The target is an ESAT-6-like protein from Thermomonosporaceae.

Target sequence: MANQSSVNRQHMQQAAGKVQDAHGQIGQVKGQLNAHHGELQGAWKGESSAAFGQVYTLFETEFSKVLKDLNLIHEKLVDTKVKYERAEQEKTGRVNGLKGLVNG

Starting binder sequence: MYKSAEDGLEALRKSGLEEIKKILSRLVRKANSIAVGIFEEVLDEIDPDPGDDPDVDEIRKMLRRMIAAMRN

Predicted complex (target, then binder):
């Protein structure tokens, strides 16, 4: 039932799912902090407000780097999964073509 | 994670900027830890039989570089 391409496809799919779940988890934390960012920024005045804005930007940048890396890995896993799907389809097409020659 | 974000807001209201920097830094370290853990799980998942697939080798190299960067 499973061959090497089908087994490799399943591994890519499982890995992509794990990455997607982690991305969602981290994204929720970032989203909650972003929702409160404007409220906190507005409550502060003067030099303290500017300092908080600079700190928040560094924080958001670091979160974005993590999320970007997760997205990049997810994209590569999906691309590789698609490659294995195509290999499975090509093997099926070759067998069906041979069946056509024998029967026809 | 809801309570972590709420704790950060309370710290800002009471303690000032230096305490909130510590809380935000801890959240970034937590995010890095989650990502490293998942990247290590992916290395195990896509490497049960490390073959001659250059696409898989590329992903493994990317994961190792990202893990190293997140730990340093």
């Amino acid at each position: 039932m499973a061959n090497q391409s089908s087994v490799n496809r399943q591994h890519m799919q499982q890995a992509a799912g794990k990455v997607q779940d982690a991305h969602g988890q981290i994204g929720q934390v970032k989203g909650q902090l972003n929702a409160h960012h404007g409220e906190l920024q507005g409550a502060w005045k003067g030099e303290s407000s500017a300092a908080f804005g600079q700190v928040y930007t560094l924080f958001e940048t670091e979160f974005s780097k993590v999320l970007k890396d997760l997205n990049l890995i997810h994209e590569k896993l999906v691309d590789t999964k698609v490659k294995y799907e195509r290999a499975e389809q090509e093997k099926t097409g070759r067998v069906n073509g041979l069946k056509g020659l024998v029967n026809g | 994670m809801y309570k972590s974000a709420e704790d950060g807001l309370e710290a800002l209201r009471k303690s000032g900027l230096e305490e909130i920097k510590k809380i935000l830094s801890r959240l970034v370290r937590k995010a890095n830890s989650i990502a490293v853990g998942i990247f290590e799980e992916v290395l195990d998942e896509i490497d049960p039989d490390p073959g001659d697939d250059p696409d898989v080798d590329e992903i493994r190299k990317m994961l190792r570089r990202m893990i190293a960067a997140m730990r340093n």

All structures and outcomes were computed rather than measured, with each effect inferred by comparing predicted interfaces.

## Candidate 1: I20S/P48A

Neither Ile20, in the binder's second helix, nor Pro48, in a loop, touched the target consistently. The model suggested that I20S/P48A might render the binder less potent than the starting design, which remained the running best.

Ser20 hydrogen-bonded to target His36 and met Phe52, while Ala48 grazed target His11. The pose shifted, however, and binder Leu27 lost target Phe63. That rearrangement may have cost more than the hydrogen bond supplied.

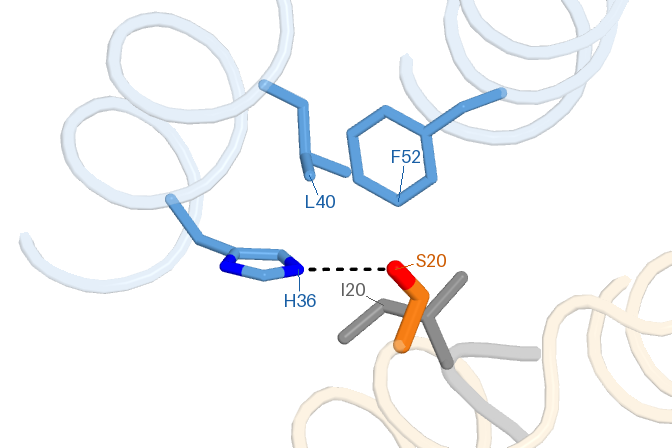
I20S with target His36, Leu40 and Phe52; close-ups show old side chains in gray, new ones in orange and target residues in blue. Each close-up shows one of several predicted models, with close polar atoms joined by dashes; some don't hold up in repeat predictions, and the text doesn't count them.

## Candidate 2: I46E/D53S

Binder Ile46 rested against target Met12, and the loop residue Asp53 formed a salt bridge with target Lys83 and a hydrogen bond with Tyr84. I46E/D53S was predicted to make the binder bind far worse, and was dropped.

The model could not place this variant reliably, so its contacts were unknown. Putting a charge beside methionine while removing a salt-bridging group plausibly undermined this end of the interface.

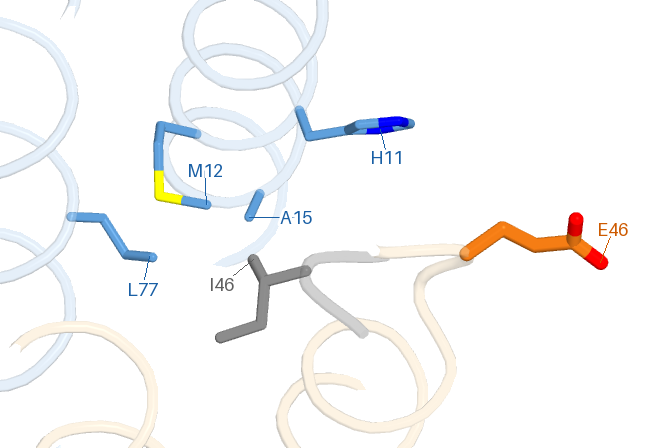
I46E laid onto the earlier design's pose, with target His11, Met12, Ala15 and Leu77.

## Candidate 3: L9Q/V42I

Leu9, in the binder's first helix, had no regular partner on the target, whereas Val42 touched target Ala15 and Leu77. For the L9Q/V42I variant, modelled binding was weaker than that of the running best, which stayed in place.

Gln9 found no partner either. Ile42 kept Ala15 but lost Leu77, and nearby binder Glu45 lost its hydrogen bonds to target His11. The larger side chain may have fitted poorly, although L9Q could also have contributed.

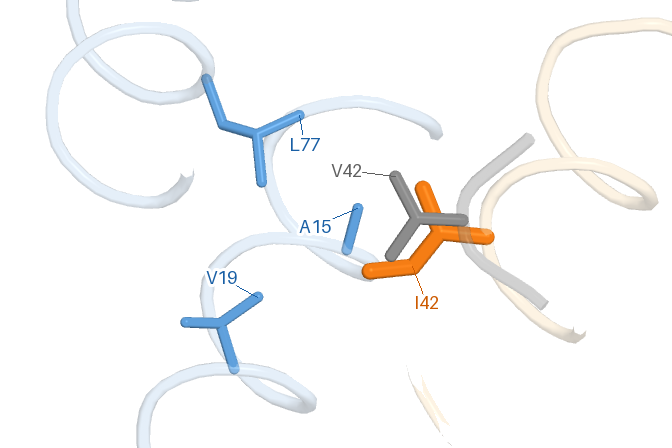
V42I with target Ala15, Val19 and Leu77.

## Candidate 4: L24F/L63Y

Binder Leu24 lay against target Phe59, and Leu63, in the third helix, against target Ile73. Predicted affinity for L24F/L63Y fell sharply, and the pair was discarded.

Phe24 reached target Leu33 as well as Phe59, but Tyr63 only brushed Ile73, and binder Phe39 lost target Asp69 and Leu70. Rigid rings may have disturbed the fit of helices that had accommodated leucines.

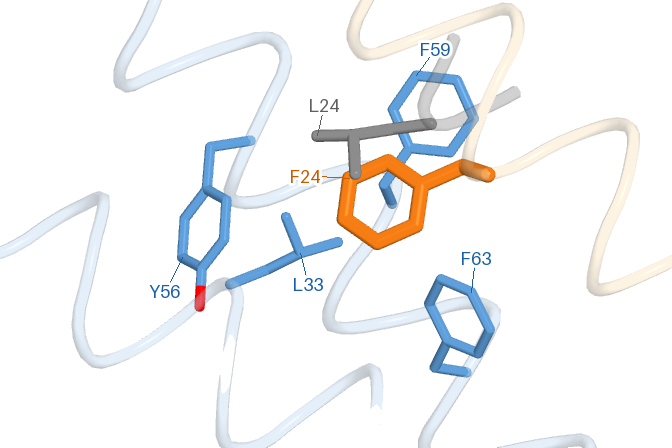
L24F with target Leu33, Tyr56, Phe59 and Phe63, the old binder laid onto the new pose.

## Candidate 5: L24D/P48E

Binder Leu24 again started against target Phe59, with Pro48 lacking a lasting contact. L24D/P48E left predicted binding about unchanged and was not adopted.

Asp24 touched target Leu33 and Phe59 and hydrogen-bonded to His37, while Glu48 skimmed target His11. A carboxylate is usually costly among hydrophobic residues, but the histidine may have provided a compensating partner.

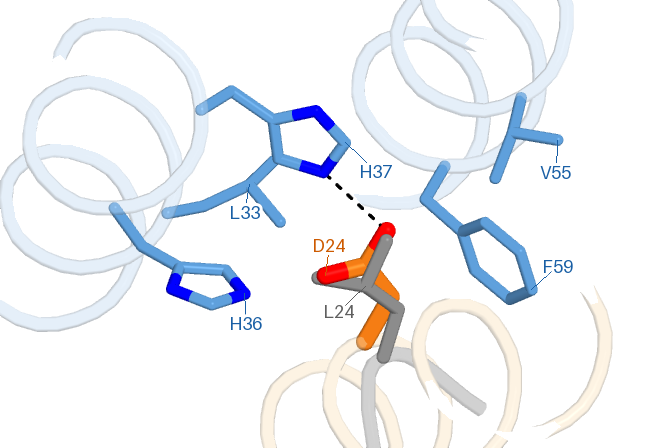
L24D with target Leu33, His36, His37, Val55 and Phe59.

## Candidate 6: V28Y/A31V/P50D

In the binder's second helix, Val28 touched target Phe59, Glu62 and Phe63, and Ala31 touched target Ile26 and Phe63. The loop residue Pro50 had no stable contact. What V28Y/A31V/P50D did, in the prediction, was boost binding, and it became the running best.

Val31 kept alanine's partners and added target Val29 and Val66. Tyr28 retained only Phe59, and Asp50 lightly met target Asn8 and His11. Valine probably filled hydrophobic space that alanine had left open, though no change was tested alone.

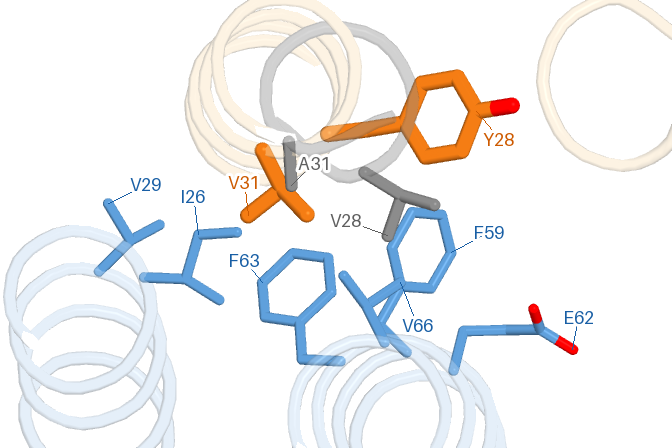
A31V and V28Y with target Ile26, Val29, Phe59, Glu62, Phe63 and Val66.

## Candidate 7: G16E/L24H/I46V

In the new running best, the loop residue Gly16 had no regular contact, Leu24 touched target Tyr56 and Phe59, and Ile46 touched target Met12. The model indicated that G16E/L24H/I46V might render the binder much less potent, so it was dropped.

Glu16 reached target Trp44, His24 added target Leu33, and Val46 kept Met12, while binder Asp53 lost its bridge to target Lys83. These contacts hardly explained so large a decline, but a ring at position 24 had again accompanied one.

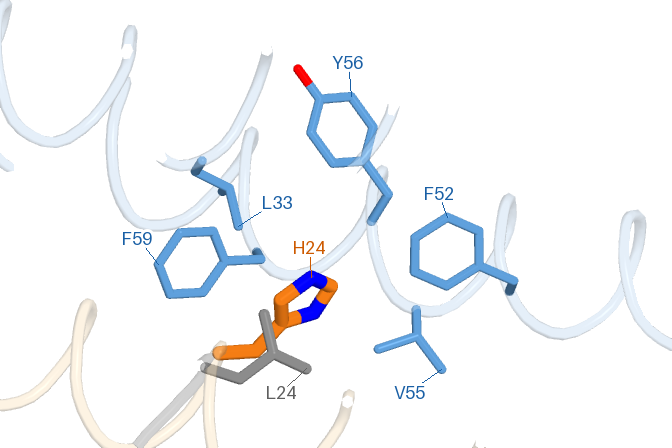
L24H with target Leu33, Phe52, Val55, Tyr56 and Phe59.

## Candidate 8: I20A/V36I/D53N

Binder Ile20 now touched target Leu40 and Phe52, Val36 had no consistent partner, and Asp53 bonded with target Lys83 and Tyr84. With I20A/V36I/D53N, the binder was expected to bind no differently, and the running best stood.

Ala20 met target Trp44 and Phe52, and Ile36 remained unengaged. Asn53 gave up the salt bridge but preserved the hydrogen bond to Tyr84. Neither bulk at position 20 nor charge at 53 therefore seemed essential.

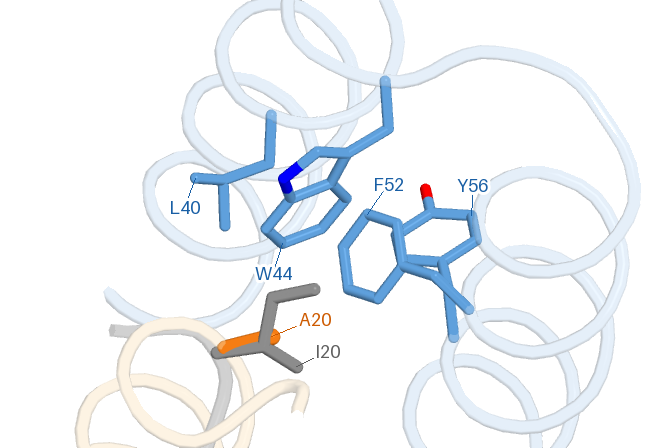
I20A with target Leu40, Trp44, Phe52 and Tyr56.

## Candidate 9: L27M/M66I

Binder Leu27 sat among target Val29, Gln32, Leu33 and Phe63, while Met66, in the third helix, touched target Asp69 and Ile73. The L27M/M66I variant's computed binding was weaker than that of the running best, and it was set aside.

Both replacements kept the same partners, leaving the result largely unexplained. Shape may have mattered, since methionine is more flexible than leucine, and isoleucine is branched close to the backbone.

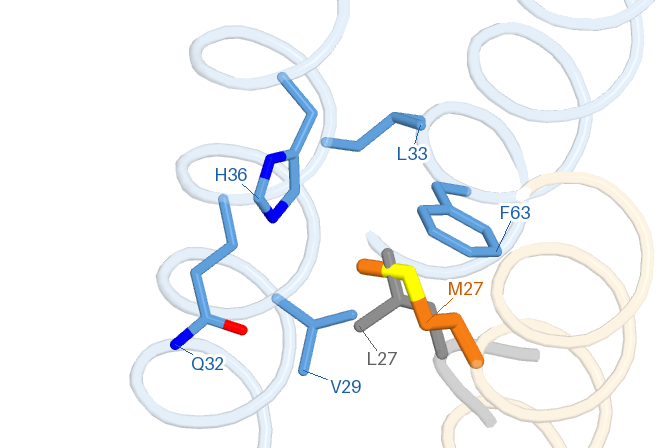
L27M with target Val29, Gln32, Leu33, His36 and Phe63.

## Candidate 10: L12K/K30L

Leu12, in the binder's first helix, grazed target Trp44, and Lys30 leaned on target Val29. Predicted affinity for L12K/K30L dropped steeply, and neither change was kept.

Neither new residue held onto the target, and binder Ile20, Ile23 and Leu27 lost target Leu40, His36 and Gln32, respectively. Lysine at position 12 may have disrupted hydrophobic packing within the binder, unsettling this stretch of the interface.

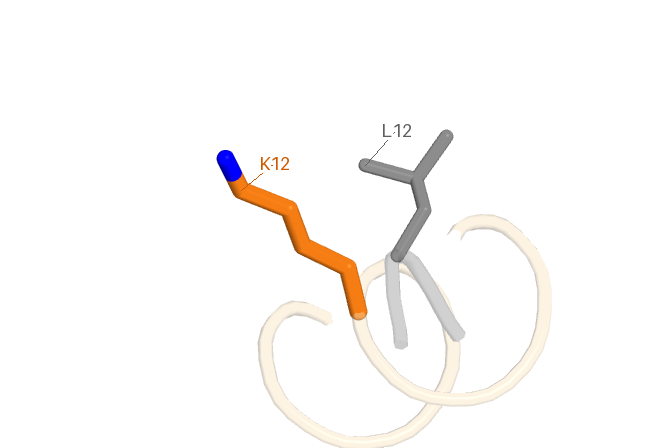
L12K, the old binder laid onto the new pose, with no target residue near enough to draw.

## Candidate 11: R26L/A35Y/E41Q

Binder Arg26 lightly touched target His36, Ala35 brushed target Ile26 and Val66, and Glu41 formed a salt bridge with target Lys18. R26L/A35Y/E41Q left modelled binding essentially unchanged and was not carried forward.

Leu26 had no lasting contact, and Gln41 only skimmed Lys18. Tyr35 lay against target Val66 and Asp69, hydrogen-bonding to the latter. That gain may have offset the lost bridge, or both may have mattered little.

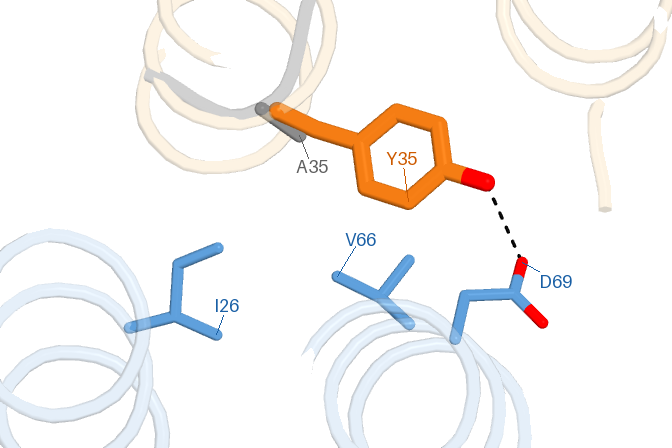
A35Y with target Ile26, Val66 and Asp69.

## Candidate 12: Y28E/E58Q

Binder Tyr28 rested on target Phe59, and Glu58, in the third helix, formed a salt bridge with target Lys76. The computed effect of Y28E/E58Q was to reduce binding, so the running best was retained.

Glu28 still touched Phe59 but brought its negative charge close to target Glu62. Gln58 kept only a faint contact with Lys76. Added repulsion and lost attraction were both plausible causes.

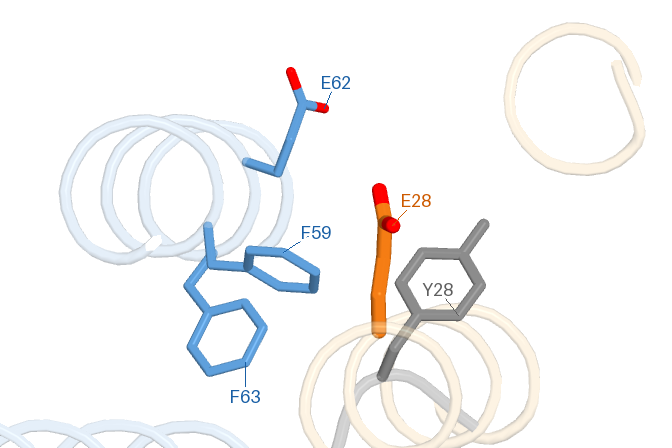
Y28E with target Phe59, Glu62 and Phe63.

## Candidate 13: L24Y/A35I

Binder Leu24 touched target Tyr56 and Phe59, and Ala35 grazed target Ile26 and Val66. The prediction suggested that L24Y/A35I might render the binder far less potent, and the pair was dropped.

Ile35 pressed more fully against Ile26 and Val66. Tyr24 met target Leu33, Phe52 and Phe59, but neighboring binder Leu27 lost target Gln32 and Phe63. Phenylalanine, histidine and tyrosine at position 24 had all accompanied large losses, suggesting crowding by rings, although each came with other changes.

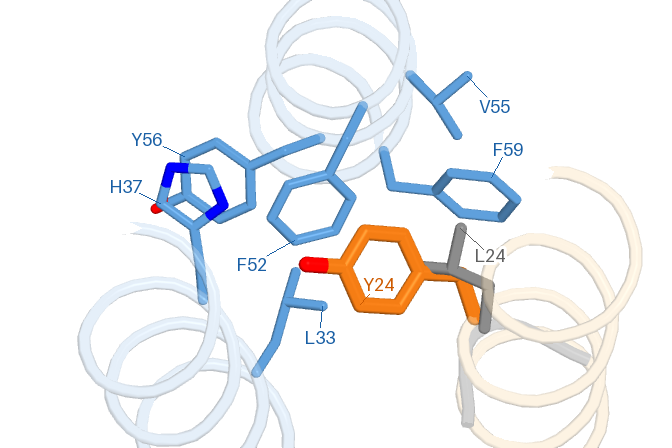
L24Y with target Leu33, His37, Phe52, Val55, Tyr56 and Phe59.

## Candidate 14: L17M/I20S

Leu17, in the loop before the binder's second helix, only brushed target Trp44, while Ile20 touched target Leu40 and Phe52. L17M/I20S was predicted to make the binder bind better, and it became the running best.

Met17 settled against target Trp44, Ser48, Ala51 and Phe52. Ser20 hydrogen-bonded to target His36 and kept Phe52, while binder Leu24 gained target Leu33 and Phe52. Flexible methionine beside a small serine may have allowed a closer fit. I20S had also appeared in the less favored candidate 1, so any benefit seemed to depend on its surroundings.

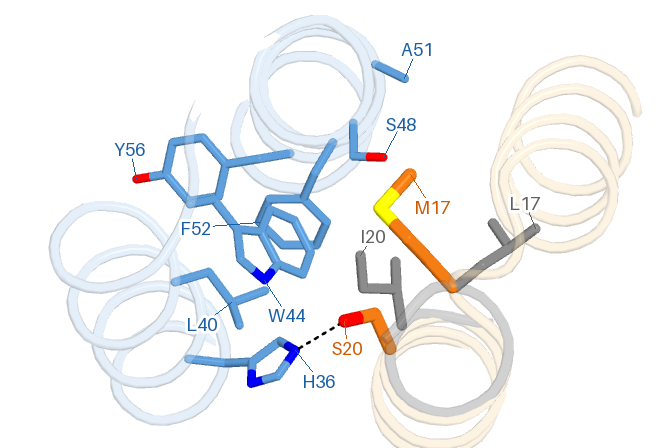
I20S and L17M with target His36, Leu40, Trp44, Ser48, Ala51, Phe52 and Tyr56.

## Candidate 15: V56T/M66H

In the binder's third helix, Val56 lightly touched target Met12, Thr80 and Tyr84, and Met66 lay against target Asp69 and Ile73. Modelled binding of the V56T/M66H variant was much weaker than that of the running best, which was kept.

Thr56 grazed only Thr80. His66 hydrogen-bonded to Asp69 but lost Ile73. Both changes put polar groups in place of hydrophobic ones, and the new hydrogen bond apparently could not compensate.

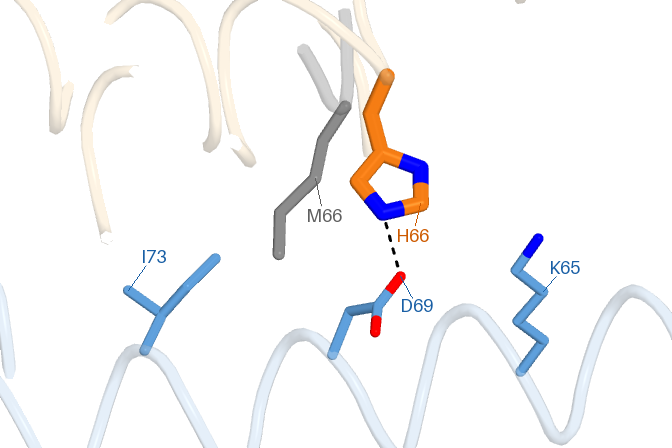
M66H with target Lys65, Asp69 and Ile73.

## Candidate 16: G8D/A35Q

Gly8, in the binder's first helix, skimmed target Val55, and Ala35 brushed target Ile26 and Val66. Predicted affinity for G8D/A35Q went down greatly, and it was discarded.

Gln35 touched Val66, and Asp8 found no partner. Binder Ser4 lost target Leu58, while Ala5 and Leu9 lost target Phe59. A charged side chain replacing glycine may have pushed the first helix off this hydrophobic surface, though A35Q could have shared the blame.

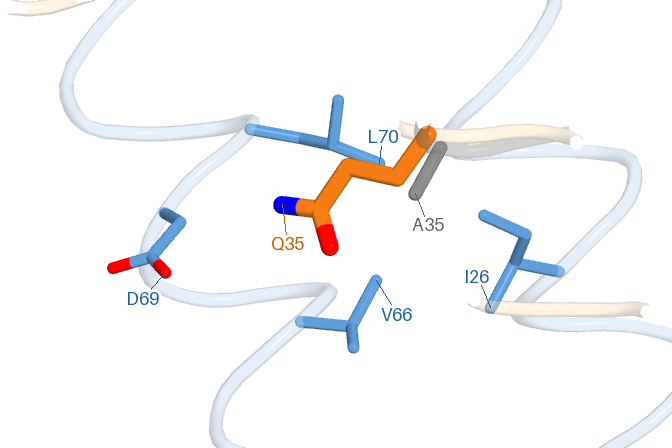
A35Q with target Ile26, Val66, Asp69 and Leu70.

## Candidate 17: M62R/A69S

In the binder's third helix, Met62 touched target Leu72, Ile73 and Lys76, while Ala69 had no regular contact. M62R/A69S left expected binding about the same and was not adopted.

Ser69 stayed unengaged. Arg62 kept Leu72 and Lys76 but lost Ile73, and placed its positive charge near that lysine. Arginine's hydrocarbon stem may have partly substituted for methionine. Binder Glu41 also lost its bridge to target Lys18, without evident cost.

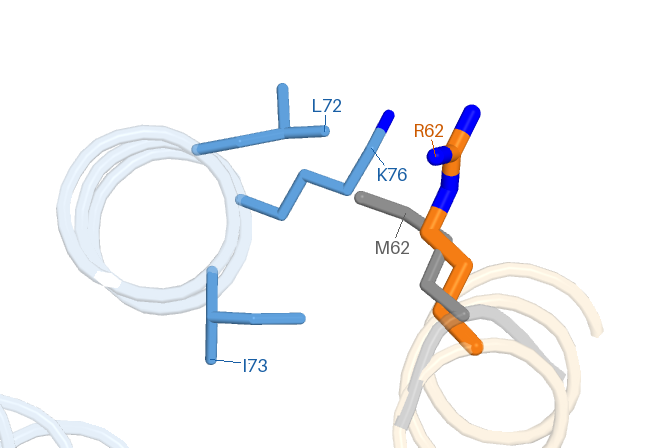
M62R with target Leu72, Ile73 and Lys76.

## Candidate 18: P48A/M70L

Binder Pro48 had no persistent contact, and Met70, near the C-terminus, grazed target Val66. What P48A/M70L did, in the model, was leave binding much as it was, so the running best remained.

Ala48 was likewise unengaged and Leu70 only brushed Val66, although binder Asp49 gained a hydrogen bond to target His11. Both changed positions appeared peripheral.

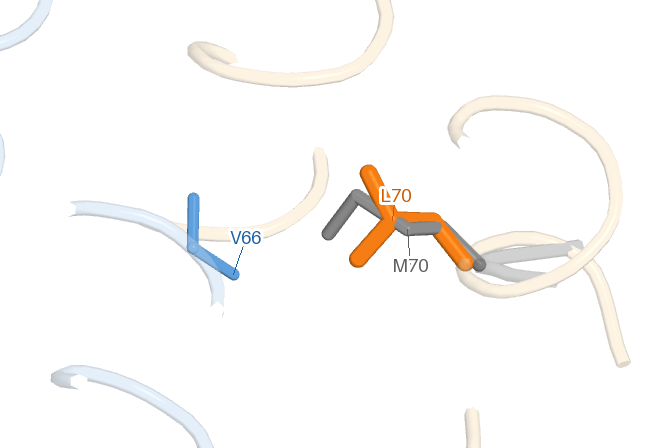
M70L with target Val66.

## What the predictions favor

The overall best was candidate 14, which carried L17M/I20S/V28Y/A31V/P50D. It had a confidently modelled interface and better predicted binding than the starting design.

Final binder sequence: MYKSAEDGLEALRKSGMEESKKILSRLYRKVNSIAVGIFEEVLDEIDPDDGDDPDVDEIRKMLRRMIAAMRN

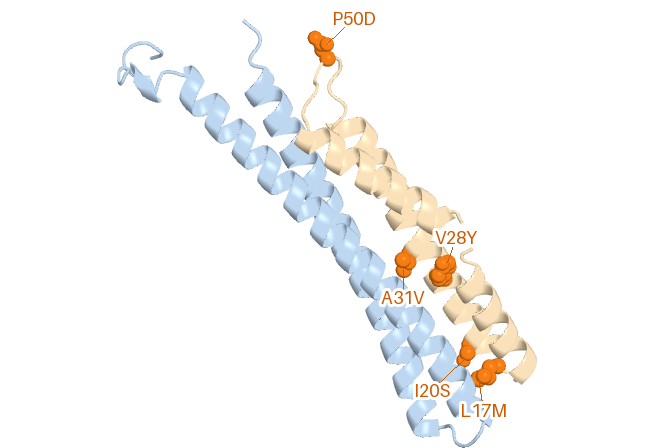
The final complex, with the target pale blue, the binder pale orange and side chains differing from the start as orange spheres.

The predictions favored a long, mostly hydrophobic interface centered on the binder's second helix. Leu24, Leu27, Tyr28 and Val31 covered the target surface around Leu33, Phe59 and Phe63. Further along, binder Ile34, Ile38, Val42 and Ile46 followed the target helix from Ile26 to Met12. Near target Trp44 and Phe52, the favored pairing was flexible Met17 with small Ser20, which hydrogen-bonded to target His36.

On the flanks, the binder's first helix lay against target Val55, Leu58 and Phe59, while hydrophobic Ile59, Met62, Leu63 and Met66 covered the region around target Ile73. Acidic binder residues complemented target Lys18, Lys76 and Lys83, although the bridges from Glu41 and Asp53 appeared dispensable.

Because changes came in groups, the cautions remained inferences. The predictions argued against rings at binder positions 24 and 63, charges at 8, 12 and 46, an acid at 28 beside target Glu62, and replacing Met66 with isoleucine or histidine. Overall, they favored hydrophobic side chains sized to the available space, with polar groups placed where the target offered a partner.